Fitting a nanobody to a DUF1040 family protein

A tyrosine stands on one helix of our target, a DUF1040 family protein, with small polar side chains beside it and charged loop residues a little farther off. This is the patch where the starting nanobody sits. Every structure and binding change described here is computed by a model rather than measured.

Target sequence: MRNPERIDEILDMIGIIWKKDPDIRFQQLIYTLQSEYSYNHNNVGKIESTTPDGFTQIGYDLFNTEDDQFINYLRERIRQGAQVGNT

Starting nanobody: EVQLVESGGGLVQPGRSLTLSCAASGFKFGYSRTGWYRQAPGKQRELVAAIQVVNTQYADSVKGRFTISRDNAKNSIYLQMNSLRPEDTALYYCAAFDKTDVSQYYYWGQGTQVTVSS

In silico complex, binder last:
């Protein structure tokens, strides 16, 4: 059984991250978090496709990622942001 | 309004290096698909390198010689061009893709000329 209290923790962390760049769209924020998570976890869920103009579109299928793993990522991202901005 | 300003072009001998820079205002590189395109006289504009968050892409003709990077604090992207060849001669454009509705937009800089010749 997943703890319902995790919902508030996730939403609070997403809010903290988004408020630092409030002009980005929610889906830009979500895409950014997914791409960073995937990159830090051996490209889990990464899907590539090429458009007709040769551009590579990248998406992420994180459907099976457990919440505790994503929560750990969010905590670390906030901790690193509080110390020094990343690149 | 979005502005992209390139710099760093010039005339260099084959085998030398250049670094191109692109600074943006009105747009955040860290959250978007951005990169470098080039156009030689009489040719179609082509993608050279792109970066989107953590992912990079390169044209086959520049792999191993060119490196794209981004500095989010300066809201800038860079193209490190090593082992330059005469066929790299072109006008290089900074580009950003922003899809805010059903339309797709590329924002383009004015371009910076790179010329590789003896």
């Amino acid at each position: 059984m997943r703890n319902p209290e995790r919902i508030d923790e996730i939403l609070d962390m997403i809010g903290i991250i988004w408020k630092k760049d409030p002009d980005i769209r929610f889906q830009q924020l979500i895409y950014t978090l997914q791409s960073e998570y995937s990159y830090n976890h051996n490209n889990v869920g990464k899907i590539e496709s090429t458009t007709p103009d040769g551009f590579t579109q990248i998406g992420y299928d994180l459907f099976n990622t457990e919440d505790d793993q994503f929560i750990n990522y969010l905590r670390e991202r906030i901790r690193q942001g509080a110390q020094v901005g990343n690149t | 309004e979005v502005q992209l300003v390139e710099s760093g072009g010039g005339l260099v001998q084959p085998g030398r290096s250049l670094t191109l820079s692109c600074a943006a205002s009105g747009f955040k590189f860290g959250y978007s698909r951005t990169g470098w395109y080039r156009q030689a006289p009489g040719k179609q504009r082509e993608l050279v390198a792109a970066i989107q968050v953590v992912n990079t892409q390169y044209a086959d003709s520049v792999k191993g010689r060119f490196t794209i990077s981004r500095d989010n604090a300066k809201n800038s992207i860079y193209l490190q061009m090593n082992s330059l060849r005469p066929e790299d001669t072109a006008l290089y454009y900074c580009a950003a893709f922003d899809k805010t509705d059903v339309s797709q937009y590329y924002y383009w800089g004015q371009g910076t000329q790179v010329t590789v010749s003896s």

Residues are numbered sequentially along each chain, not by an antibody scheme. At the start, the binder's CDR1 loop meets target D21, I24 and T32, CDR2 spans the helix bearing target Y31 and the nearby strands, and CDR3 reaches target R25. Each variant builds on the running best.

How does the G30L, V53A variant bind compared with the starting design? It is predicted to bind more weakly. In CDR2, alanine shortens a valine that rests against target Y31, T32 and S35, while leucine replaces a CDR1 glycine with no lasting contact. The variant has no reliable modelled placement, so the cause stays open.

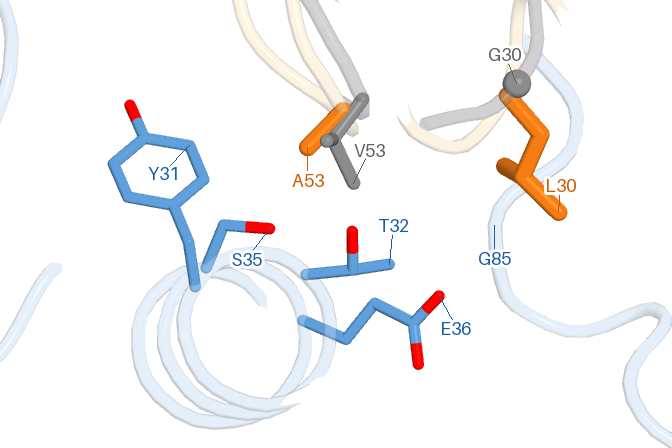
V53A and G30L near target Y31, T32 and S35, with old side chains in gray, new ones in orange and target residues in blue. In every panel, a dashed line is a polar contact in that particular model; the discussion ignores those that don't recur across predictions.

Would the V54F, Q57N variant bind less well than the running best? Yes, the prediction is weaker binding. Both substitutions alter CDR2 contacts: binder V54 lies against target S35, E36 and Y39, and binder Q57 hydrogen-bonds to target G54 and T56. Where the new side chains settle is too uncertain to say.

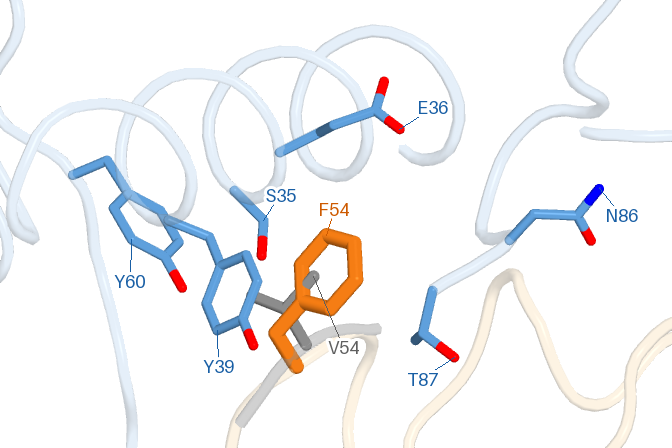
V54F beside target S35, E36 and Y39.

Is the V53A, V54Y, Q57E, T100I variant predicted to bind more strongly? No, it appears to bind more weakly. It changes the size or charge of contacting CDR2 residues, along with a CDR3 threonine that has no steady partner. No dependable complex emerges, and the starting design stays.

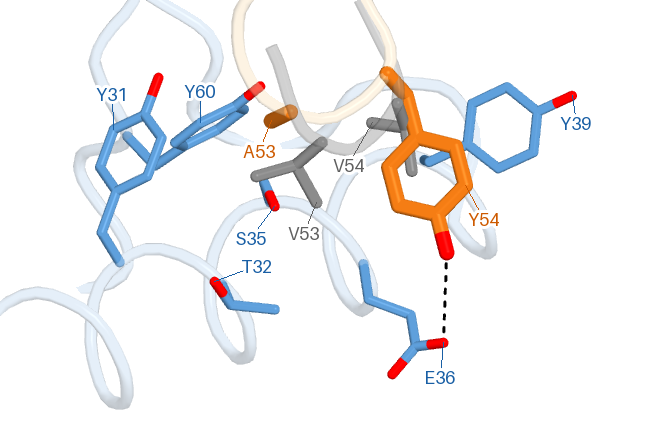
V54Y and V53A with target Y31, S35, E36 and Y39.

Do G30L, S32Y and V54Y make this binder stickier? Yes, it is modelled as stickier, and all three carry forward. In CDR1, L30 now rests on target T32, and Y32 grazes target I24 and Q28. Binder Y54 lies against target E36 and Y39. The nanobody also shifts, and its own Y31 gains a hydrogen bond to target R77 and a backbone hydrogen bond with target Q28. The larger side chains may seat it better, but G30L and V54Y each appeared in a losing variant, so context seems to matter.

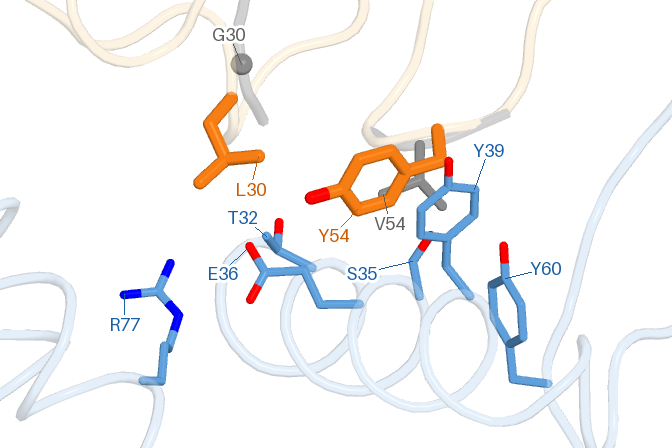
V54Y and G30L with target T32, E36, Y39 and R77.

How does the Q52L, V53A, F97Y, V102G variant compare with the running best? It is predicted to bind more tightly and takes its place. Binder L52 offers the ring of target Y31 a greasy partner in place of glutamine. Binder A53 only brushes the helix, while neighboring Y54 gains hydrogen bonds with target S35 and E36. Perhaps the small alanine lets that tyrosine settle in the shifted arrangement, although the same pair lost earlier in different company. Neither CDR3 position holds a contact.

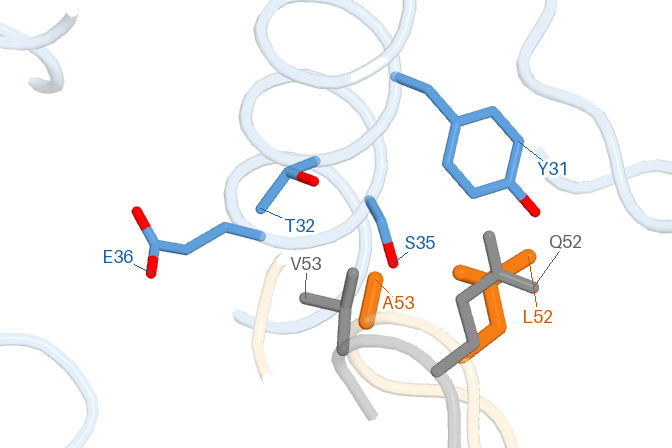
V53A and Q52L beside target Y31, T32 and S35.

Would the K28T, T100P, S103V variant bind less well? No, it is expected to bind better, and the substitutions are kept. Binder position 28, in CDR1, trades a salt bridge with target D21 for a hydrogen bond. In CDR3, P100 skims target R25 and V103 has no regular partner. Threonine and proline are less flexible than the residues they replace, which might help, but their effects cannot be separated.

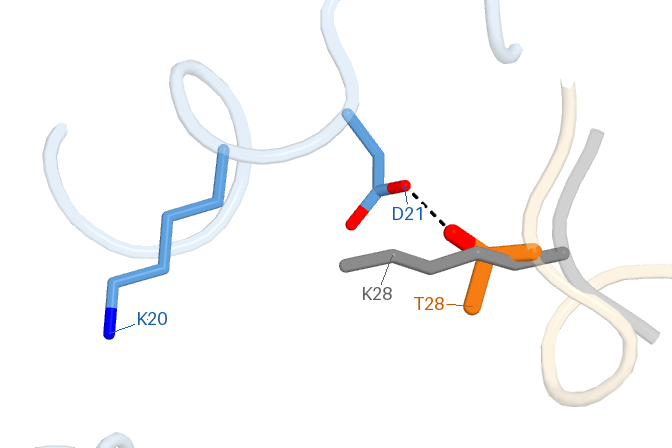
K28T next to target K20 and D21.

Is the T28K, L30H, R33M, L52Y variant predicted to bind more strongly? No, it appears far weaker. The binder leucines that lie on target T32 and Y31 both become more polar rings, which may fit those spots poorly. That is only a guess, since the model cannot place this variant with confidence.

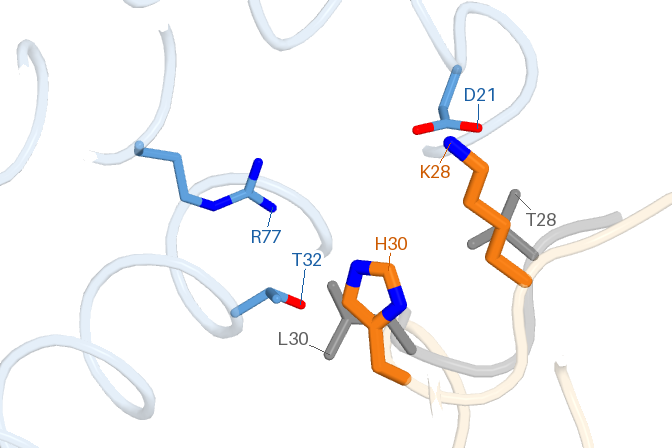
L30H and T28K with target D21, T32 and R77.

Do Y31F, R33K and D98L make the binder stickier? No, it is computed to be less sticky. Binder F31 still nestles against target D21, I24 and T32, but it loses touch with target L29 and lacks the hydroxyl that bonded to target R77. In CDR3, leucine cannot reproduce the salt bridge from D98 to target R25. Either polar loss could matter, whereas binder position 33 has no steady contact before or after.

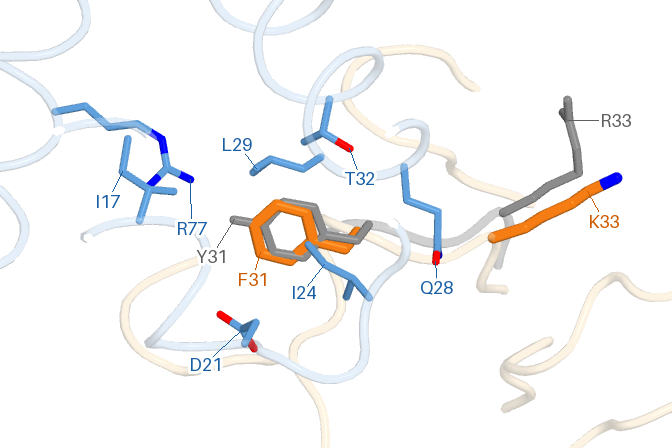
Y31F and R33K with target D21, I24, L29, T32 and R77.

How does the Y32D, R33Y, L52F, D98E variant bind relative to the running best? Much more weakly, by prediction. Binder position 32 gives up its contact with target I24 for a hydrogen bond to target Q28. Binder F52 still meets target Y31, and binder Y33 finds no partner. Binder E98 keeps the negative charge yet loses the bridge to target R25, suggesting that side-chain length matters there too.

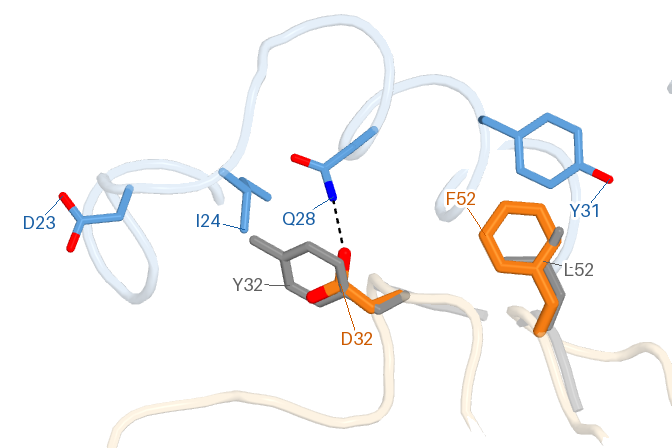
Y32D and L52F near target I24, Q28 and Y31.

Would the Q57N, Y97F variant bind less well? No, it is predicted to bind about as well, and the running best is unchanged. By now binder Q57 has lost its original hydrogen bonds and simply leans on target F55. Asparagine drops that contact at little apparent cost, and binder position 97 stays out of the interface.

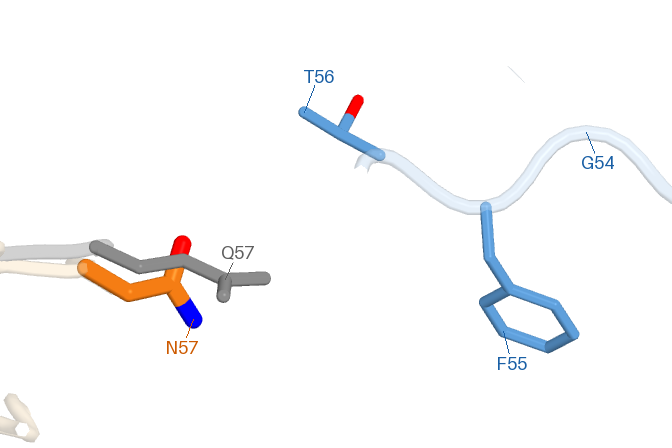
Q57N beside target G54, F55 and T56.

Is the Y31F, N55S, D98G variant predicted to bind more strongly? No, it appears to bind far more weakly. The links to target R77 and R25 vanish again. In CDR2, the shorter S55 still reaches target I58 and Y60 but lacks asparagine's hydrogen bond to target K46. That may explain the steeper fall than in the earlier Y31F variant, though glycine could also loosen CDR3.

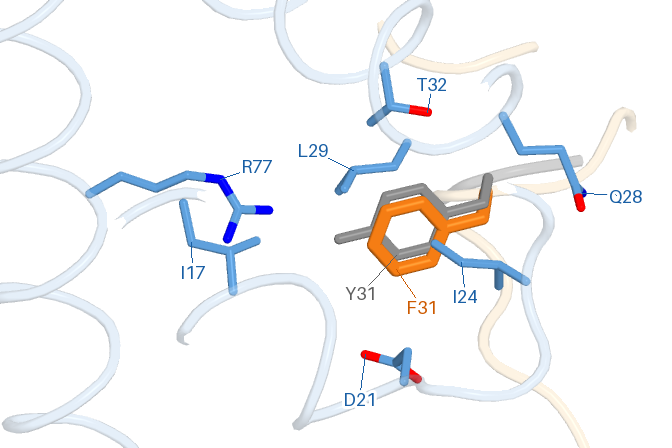
Y31F among target D21, I24, Q28, T32 and R77.

Do T34V, Q57E and P100V make the binder stickier? No, it is modelled as about equally sticky, and they are not kept. Binder V34 makes no lasting contact, binder V100 skims target R25 as proline did, and binder E57 lets go of target F55. Once more, that contact looks dispensable.

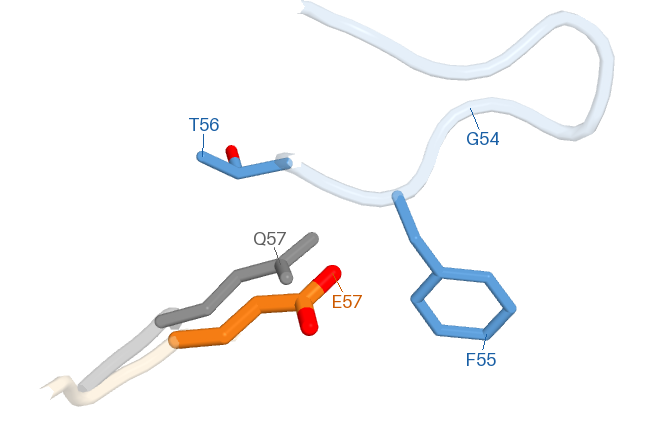
Q57E beside target G54, F55 and T56.

How does the T28Y, A53V, Y54L variant compare? Its predicted binding is far weaker. Binder L54 still touches target Y39 but loses the hydrogen bonds with target S35 and E36, while binder V53 presses on the helix. In CDR1, Y28 touches target D21 without a hydrogen bond, and binder Y31 switches its bond from target R77 to D21. The disturbance seems to run through both loops.

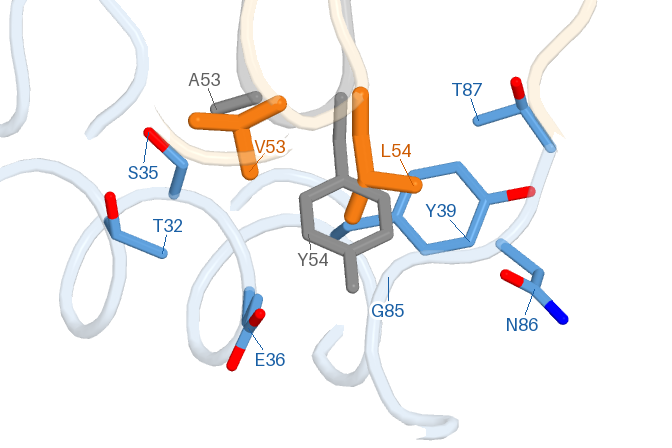
Y54L and A53V with target T32, S35, E36 and Y39.

Would the T28K, L30K, A53F, Y97M variant bind less well? Yes, far less well in the model. Binder K28 regains its salt bridge to target D21, but binder K30 gives up the contact with target T32 and brings a positive charge close to target R77. Binder F53 puts a large ring against the helix. The nanobody shifts and its Y31 loses target L29 and R77, plausibly through repulsion and crowding together.

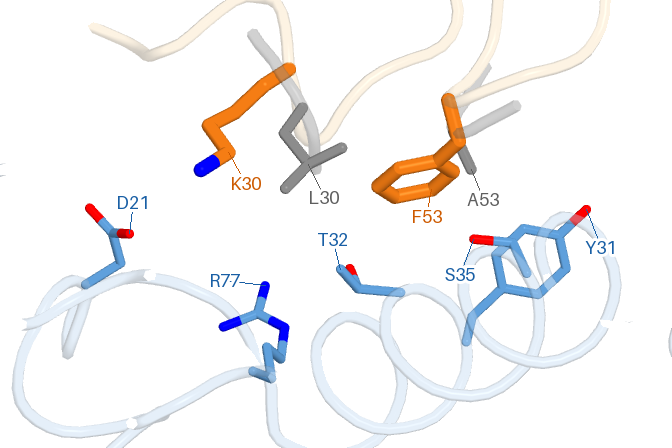
A53F and L30K with target Y31, T32, S35 and R77.

Is the F29V, Y105K variant predicted to bind more strongly? Yes, it appears stronger and becomes the running best. Neither position, 29 in CDR1 or 105 in CDR3, steadily touches the target before or after. Binder T28 now also packs against target D21, but the contacts do not really explain the gain.

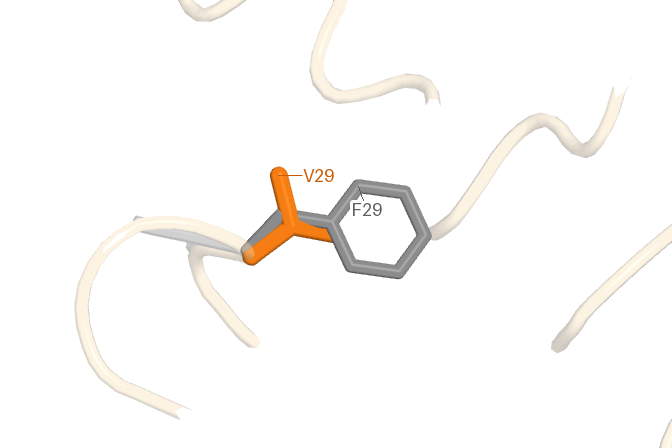
F29V, with no target residue close enough to be drawn.

Do L52N, A53L, Y54F and Q57Y make the binder stickier? No, it is predicted to be much less sticky. Binder N52 loses target Y31, and binder L53 adds bulk against the helix. Binder F54 keeps tyrosine's packing but not its hydrogen bonds with target S35 and E36, while binder Y57 finds no steady partner. Packing alone may be insufficient at position 54, though its neighbors could share the blame.

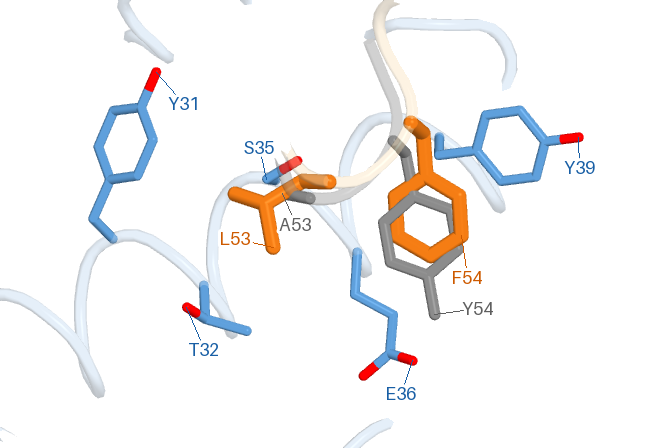
Y54F and A53L with target Y31, S35, E36 and Y39.

The best design overall is the one completed by F29V and Y105K. It also carries K28T, G30L, S32Y, Q52L, V53A, V54Y, F97Y, T100P, V102G and S103V. Its interface is confidently modelled, and it is predicted to bind far better than the start.

Final nanobody: EVQLVESGGGLVQPGRSLTLSCAASGFTVLYYRTGWYRQAPGKQRELVAAILAYNTQYADSVKGRFTISRDNAKNSIYLQMNSLRPEDTALYYCAAYDKPDGVQKYYWGQGTQVTVSS

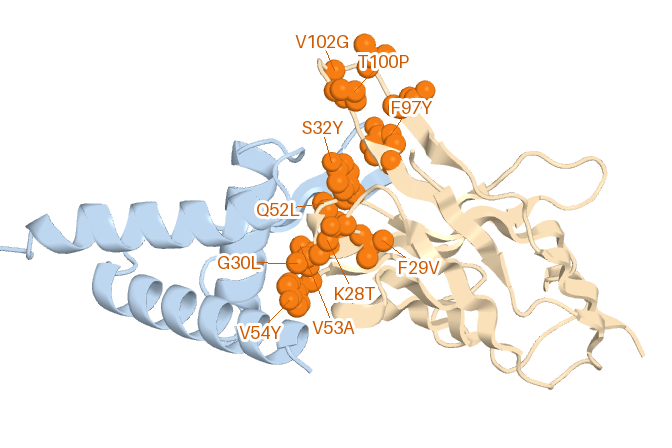
The whole final complex, with the target in pale blue, the binder in pale orange and side chains that differ from the start as orange spheres.

The predictions favor a binder built around two tyrosines that both pack and hydrogen-bond. Binder Y31 lies among target D21, I24, L29 and T32 and bonds to target R77, while binder Y54 covers target S35, E36 and Y39. Around them, the favored design has leucines at 30 and 52 against target T32 and Y31, a tyrosine at 32 over target I24, and a threonine at 28 bonding to target D21. An asparagine at 55 reaches target K46 and Y60, and an aspartate at 98 pairs with target R25.

In this arrangement, binder position 53 seems best kept small, while 57 tolerates asparagine or glutamate. The predictions argue against a positive charge near target R77, stripping the hydroxyl from binder Y31 or Y54, and replacing binder D98, even with glutamate. Because the substitutions come in groups, each of these preferences remains an inference.